# Fitting a minibinder to a DUF5753 domain-containing protein

The starting design is an 80-residue helical minibinder that rests three of its helices against a DUF5753 domain-containing protein from Amycolatopsis.

Starting design: SFEKSKQALLDAQKLMEKENPEDFKDVQKEVDELLDKVSKAKTSEEVIKATEEYQDKVGASPVDANNLLILLYLFLKKTQ

Target: MINGHIAATRLDVGKFLLAANASTHEIGRLSTLAGLSPRAHSVQAHPADVPDMLPTLRFLETTAVSITSYDPHQLPLLLQTTDCTETMLRGTELLTDETVTEGAAARQERQSVLCADTGPVMTSYIGEHVLNQPLPGRVAAGQRRHLHTMVQRLRWHVRIIPATAPVTAWPGFALFQDDHGNEVITVRTPTAQLVLDDPGNLATYRQAIAQLAAAALPDTESTARLLAPDTFNRVAPCRS

Backbone model:
Amino acid sequence: MINGHIAATRLDVGKFLLAANASTHEIGRLSTLAGLSPRAHSVQAHPADVPDMLPTLRFLETTAVSITSYDPHQLPLLLQTTDCTETMLRGTELLTDETVTEGAAARQERQSVLCADTGPVMTSYIGEHVLNQPLPGRVAAGQRRHLHTMVQRLRWHVRIIPATAPVTAWPGFALFQDDHGNEVITVRTPTAQLVLDDPGNLATYRQAIAQLAAAALPDTESTARLLAPDTFNRVAPCRS
Amino acid sequence: SFEKSKQALLDAQKLMEKENPEDFKDVQKEVDELLDKVSKAKTSEEVIKATEEYQDKVGASPVDANNLLILLYLFLKKTQ
Repeated sequence: MINGHIAATRLDVGKFLLAANASTHEIGRLSTLAGLSPRAHSVQAHPADVPDMLPTLRFLETTAVSITSYDPHQLPLLLQTTDCTETMLRGTELLTDETVTEGAAARQERQSVLCADTGPVMTSYIGEHVLNQPLPGRVAAGQRRHLHTMVQRLRWHVRIIPATAPVTAWPGFALFQDDHGNEVITVRTPTAQLVLDDPGNLATYRQAIAQLAAAALPDTESTARLLAPDTFNRVAPCRS
Repeated sequence: SFEKSKQALLDAQKLMEKENPEDFKDVQKEVDELLDKVSKAKTSEEVIKATEEYQDKVGASPVDANNLLILLYLFLKKTQ
């Protein structure tokens, strides 16, 4: 939560970044916005594992031409069926039934927008351990059928990070790129999203993506692992 | 484009107001005025001016303005 005495500083970082690439007139306009800006990058609270109503996330998704993401510990939210989403969210035991229902509906809406013909090119790096997490049999079967459909999309590329890969322990994150080359990072936590766009963080997360790309299985092997018959076929989950 | 990005901003703000109505109860009039001016704006300069007017009226009320200011920043960064 930002109080009014601190709010100007987040745009101060944005103002400095924009000033490196802007005309003198545009620098004046962006300097005016510095009085509005927070000191640091944004921290945006949300219900446990339900970022789906965050307006910053929706804006970034709607305006992106490319989204690259890493999910080390959970199936990407945008690949979940409604049944999978509700199973996972109820398993937390942290949410009301209303929040679960609203979160699942919002998640489906996000998927519909991103899968449209005008949506961004999606690249998803998924940690292999995610695929070993059990779902109830009916939910697992539906989730596998959904993944089979999704991997056939030309603009959504899934890459699996082998459990044995020696990668740095990166958090879940996404890099958004718009049609003007602007880049923004979001970092996931269970109850808050970080929004980052300074050059240092962009360089760090681009290196993270380079490490993931080097460690990931090739496209064909990634698809085979994702669609393996034993994906999610374990003892029925009780809680995520 | 400017118009596509503007619509994305307005849609995102509408979602925020729907999901967090209490955050806006004390400034809803000022937010509505800002969004009306943004909807009618043809240039980034008009959006900046509207944002300045909004902040002059609301002052430093970060709870009510946090995500809206971030949306405006991201929009203006994109349209510059």

Binder helices 1 and 4 cover a hydrophobic patch around target P55 and F59. On helix 4, binder K77 forms a salt bridge with target D197, and binder K78 pairs with target D178 and D179. On helix 3, binder E45 pairs with target R29. Below, residues belong to the binder unless marked as the target's. All structures and binding effects here are computed, not measured in a laboratory.

## S5E, N66I and F75E

Do S5E, N66I and F75E improve the fit to the target? No, predicted binding worsens greatly. Originally, F75 lies against target F59, S5 grazes target F59 and T63, and N66 has no lasting partner. The mutant cannot be placed reliably. Two carboxylates beside a hydrophobic patch may be responsible, though no mutation is isolated.

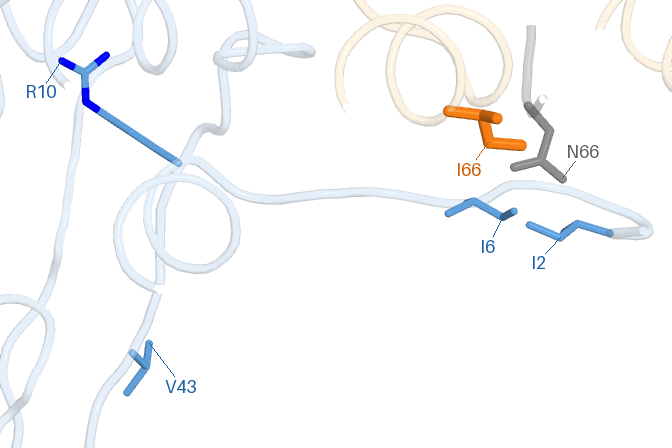
N66I with target I2, I6, R10 and V43; close-ups show the old side chain in gray, the new in orange and target residues in blue. Only one of the repeated predictions is pictured each time, with dashes for its possible hydrogen bonds; the text follows the consensus of the predictions, so the two can differ.

## A12W, I48W, E52Q and V63M

What happens to binding with A12W, I48W, E52Q and V63M? It likely goes down. Position 12 extends its reach from target P55 to R58 and F59, and position 48 from target R29 to T32 and L33. Q52 gains hydrogen bonds to target G28 and T32, while position 63 stays unengaged. However, the binder shifts, and L15 loses target M53 and R58. The bulky tryptophans may gain their contacts by displacing others.

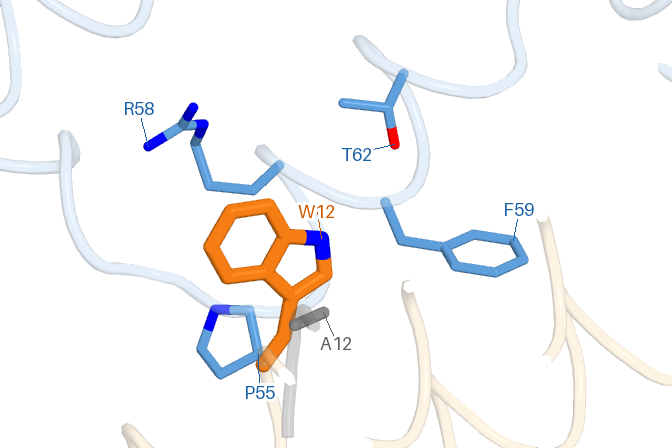
A12W with target P55, R58, F59 and T62.

## E19N and F75W

Would E19N and F75W be worth keeping? No, predicted binding declines sharply, and no dependable pose emerges. E19 had touched target M53 near the like charge of target E102. Removing that repulsion seems helpful, so the larger ring at position 75, beside target F59, is a suspect, but this pair cannot settle the matter.

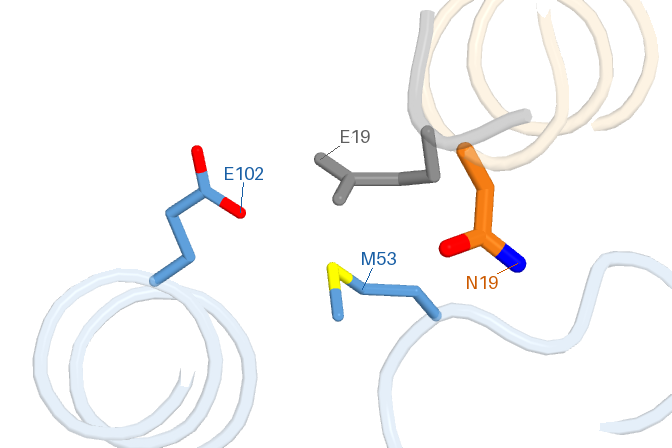
E19N with target M53 and E102.

## S5V

Is the S5V mutant better, worse or the same as the best design so far? Worse, by prediction. S5 only brushes target F59 and T63, and valine might seem a better neighbor for the aromatic ring. Yet the pose becomes uncertain, leaving no contacts to explain the loss.

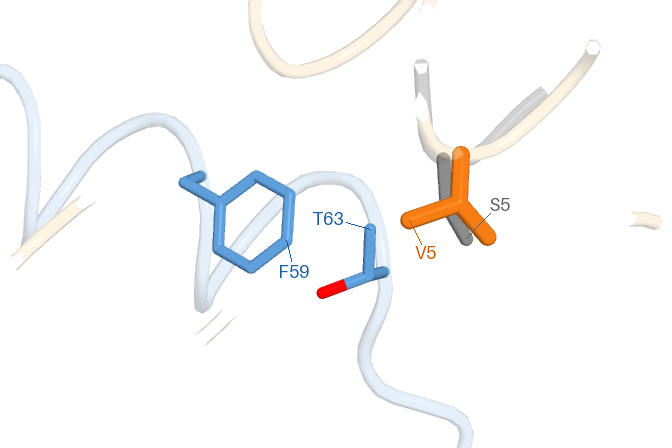
S5V with target F59 and T63.

## I70F, L71Y, K77I and K78R

Do I70F, L71Y, K77I and K78R make the interface more complementary? No, modelled binding is far worse, without a trustworthy pose. I70 had rested on target S42, and L71 on target P55 and F59. Aromatic replacements may crowd these sites, and although R78 stays positive, I77 cannot form the salt bridge to target D197.

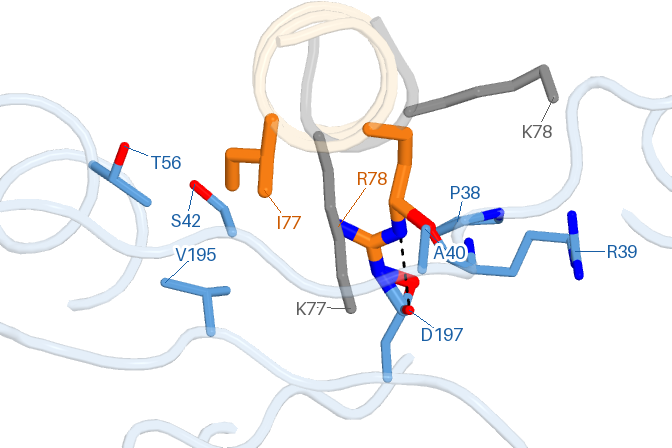
K78R and K77I, with the old binder overlaid on the new pose, and target P38, R39, A40, S42, T56, V195 and D197.

## K78F

How does binding respond to K78F? It likely goes up. The lysine's salt bridges to target D178 and D179 give way to a ring nestled against target F59, L60, D178, N182 and V184. L71 and L74 also gain contact with target T56. This site apparently rewards hydrophobic burial over charge pairing, which must compete with water. K78F is carried forward.

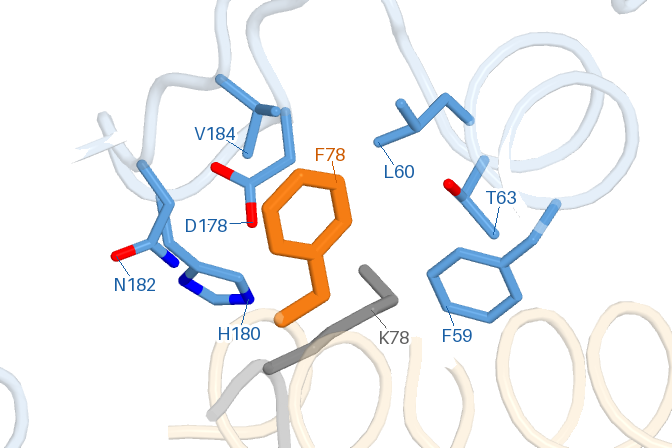
K78F with target F59, L60, T63, D178, H180, N182 and V184.

## E45D, L71T and F75E

If E45D, L71T and F75E were adopted, would they be worth keeping? No, computed binding falls steeply, and the binder's placement is unresolved. L71 had covered target P55, T56 and F59, with F75 on the same target ring, so polar replacements probably weaken that cover. The shorter D45 might also strain the salt bridge to target R29.

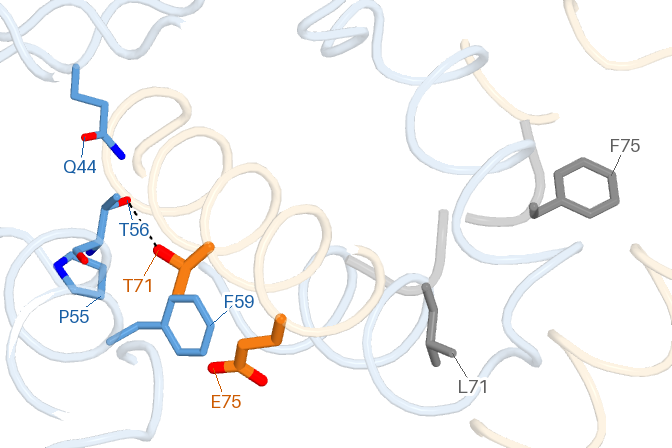
L71T and F75E, with the old binder overlaid on the new pose, and target Q44, P55, T56 and F59.

## M16F and N66Q

How does the mutant with M16F and N66Q compare with the best design so far? It is predicted to bind better. On helix 1, F16 retains methionine's contact with target P55 and adds target M53. On helix 4, the longer Q66 hydrogen-bonds to the backbone of target A34, where asparagine had no steady partner. Either could supply the gain, and both are kept.

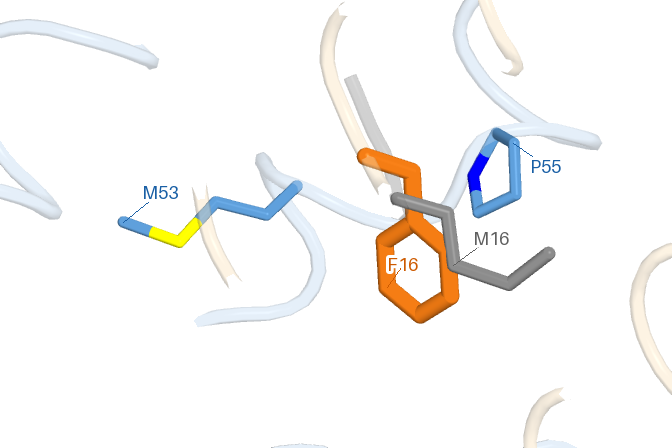
M16F with target M53 and P55.

## F75W

Does F75W alone improve complementarity? No, predicted binding worsens greatly. Tryptophan still meets target F59, but A8 loses target F59 and T62, and N67 loses its hydrogen bond to target Q44. The larger ring may disturb how helices 1 and 4 sit together on the target.

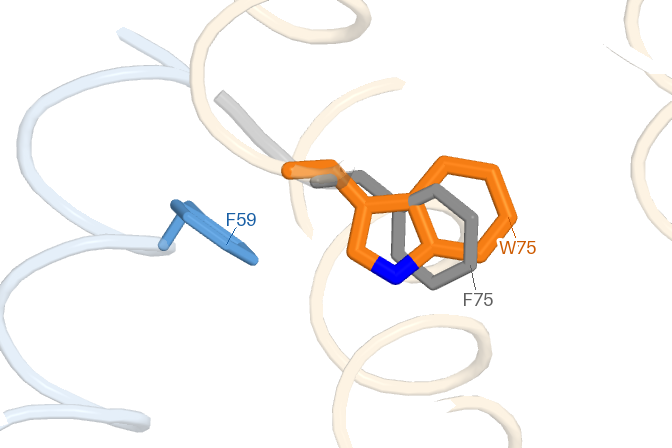
F75W with target F59.

## L15Q, I70L, L74A and K77R

What do L15Q, I70L, L74A and K77R do to binding? It likely drops a long way. L74 had filled the space by target T56, F59, L60 and V184, whereas alanine scarcely reaches the first two. Q15 loosens from target R58, and L70 trades target T56 for Q44. R77 keeps the salt bridge but loses target N182 and V184. Lost packing is a plausible cause, though it cannot be pinned on one mutation.

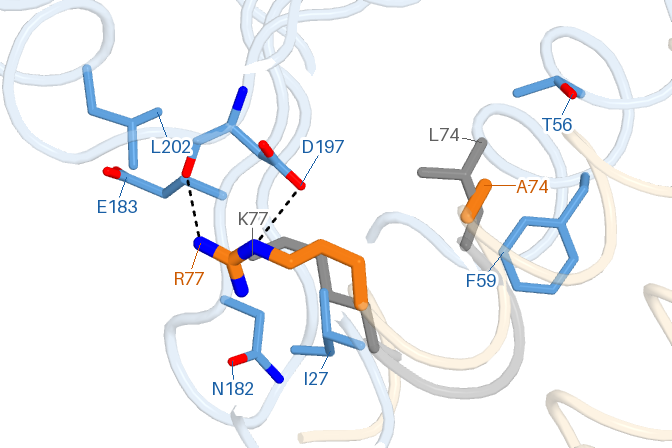
K77R and L74A with target I27, T56, F59, N182, E183, D197 and L202.

## T51H, E52A and Q55F

Are T51H, E52A and Q55F worth adopting? Yes, modelled binding improves, and all three are carried forward. The old helix 3 residues all touched target L33, and E52 paired with target R29. None of the replacements holds a steady contact. The binder shifts, bringing L15 onto target M53 and F78 onto target T63, while E45 leaves both target R29 and the repelling target E26. These contacts do not clearly explain the gain.

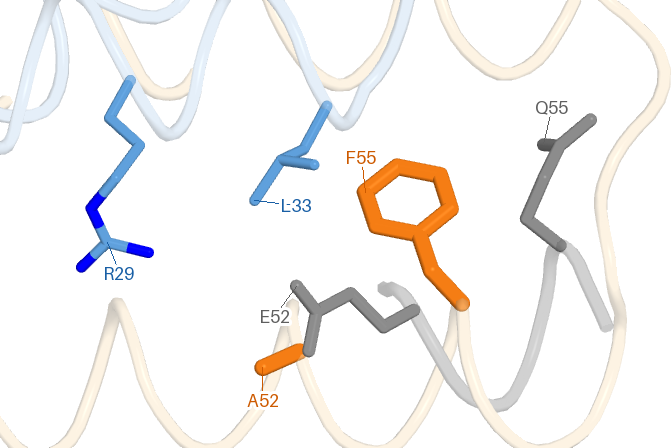
E52A and Q55F with target R29 and L33.

## A8N, Q66N and Y73K

Is binding better, worse or the same with A8N, Q66N and Y73K? Much worse, by prediction. The binder adopts a different pose, with position 8 off target F59 and N66 hydrogen-bonded to the backbone of target V43. Y73 had hydrogen-bonded to target D197, but lysine finds no lasting partner. An opposite charge nearby does not guarantee a salt bridge.

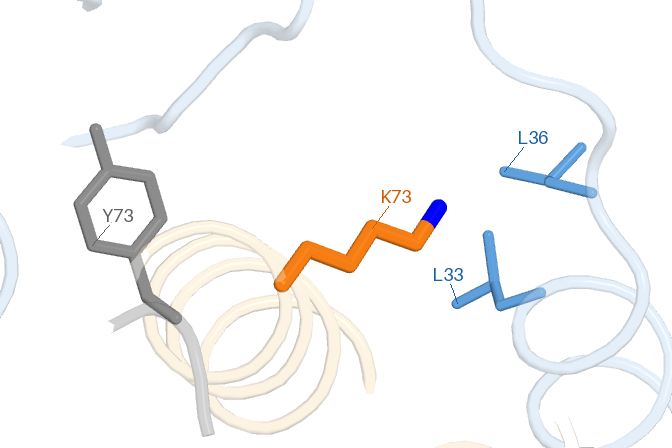
Y73K, with the old binder overlaid on the new pose, and target L33 and L36.

## S5V, A8N, L34F and Y73L

Do S5V, A8N, L34F and Y73L improve the fit? Yes, predicted binding improves, and all four are kept. In a shifted pose, V5 settles on target F59 and T63, which serine only skimmed. N8 stays on target F59 and adds hydrogen bonds to target T62 and T63. L73 leaves target D197 for the target's P38, R39 and A40 loop, while position 34 remains outside the interface. S5V lost alone and A8N lost in other company, so their value probably depends on the surrounding sequence.

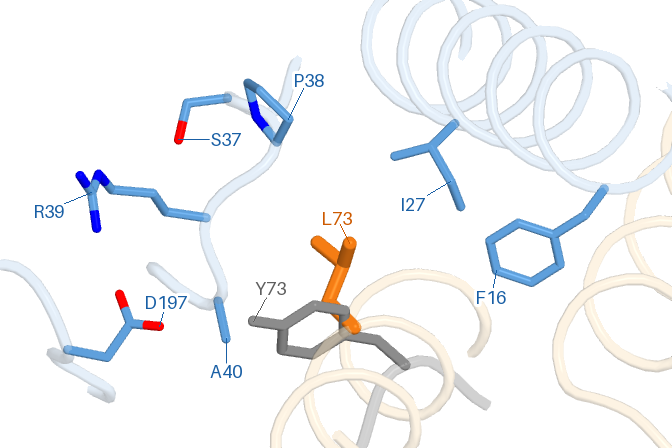
Y73L with target F16, I27, S37, P38, R39, A40 and D197.

## F75L

What happens to binding in the F75L mutant? It likely falls sharply. Both side chains only graze target F59, so direct contact does not explain the loss. The binder moves, separating V5 from target T63, I48 from target I27 and A52 from target L30. Since tryptophan also fares badly, phenylalanine may have the particular shape that keeps the helices positioned.

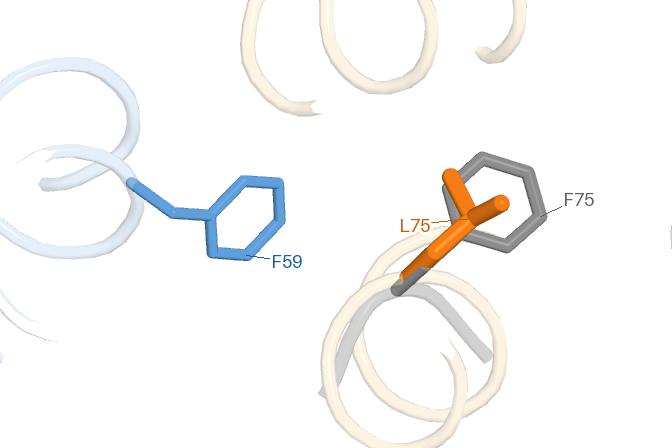
F75L with target F59.

## V5M and L71T

Would V5M and L71T be worth retaining? No, computed binding declines greatly. M5 keeps target T63 but loses target F59. T71 hydrogen-bonds to the backbone of target T56 but gives up leucine's contact with target P55. As the pose shifts, helix 3 loses contacts with target R29 and L30. The new bond seemingly cannot repay the lost packing.

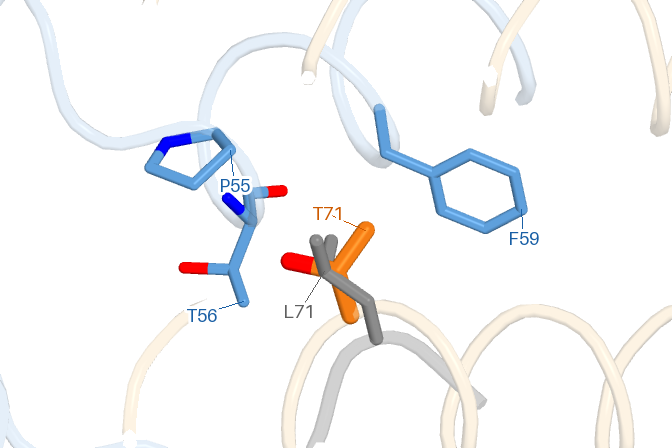
L71T with target P55, T56 and F59.

## What this target wants from a binder

The best design overall carries S5V, A8N, M16F, L34F, T51H, E52A, Q55F, N66Q, Y73L and K78F. It is predicted to bind far better than the start, with a confidently modelled interface.

Final design: SFEKVKQNLLDAQKLFEKENPEDFKDVQKEVDEFLDKVSKAKTSEEVIKAHAEYFDKVGASPVDAQNLLILLLLFLKFTQ

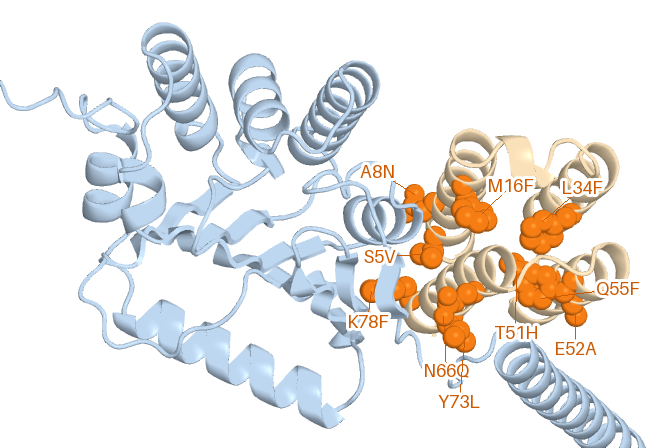
The final complex, with the target pale blue, the binder pale orange and side chains that differ from the start as orange spheres.

The predictions favor hydrophobic cover over target P55, F59, L60 and V184. Helix 4 supplies L71, L74 and F78, the last being the only gain traced to a single mutation. Helix 1 adds V5, L9, a small A12 and an aromatic F16. Nearby, nonpolar I70 and L73 meet the target around its A40, while A52 and F55 end up on target L30. Polar side chains fit where they find partners: N8 with target T62 and T63, D56 with target R29, and K77 with target D197.

The predictions also favor keeping phenylalanine at position 75, despite its light contact. Grouped mutations argue more tentatively against acids beside target F59, polar replacements for L71, shrinking L74, and tryptophans at positions 12 and 48.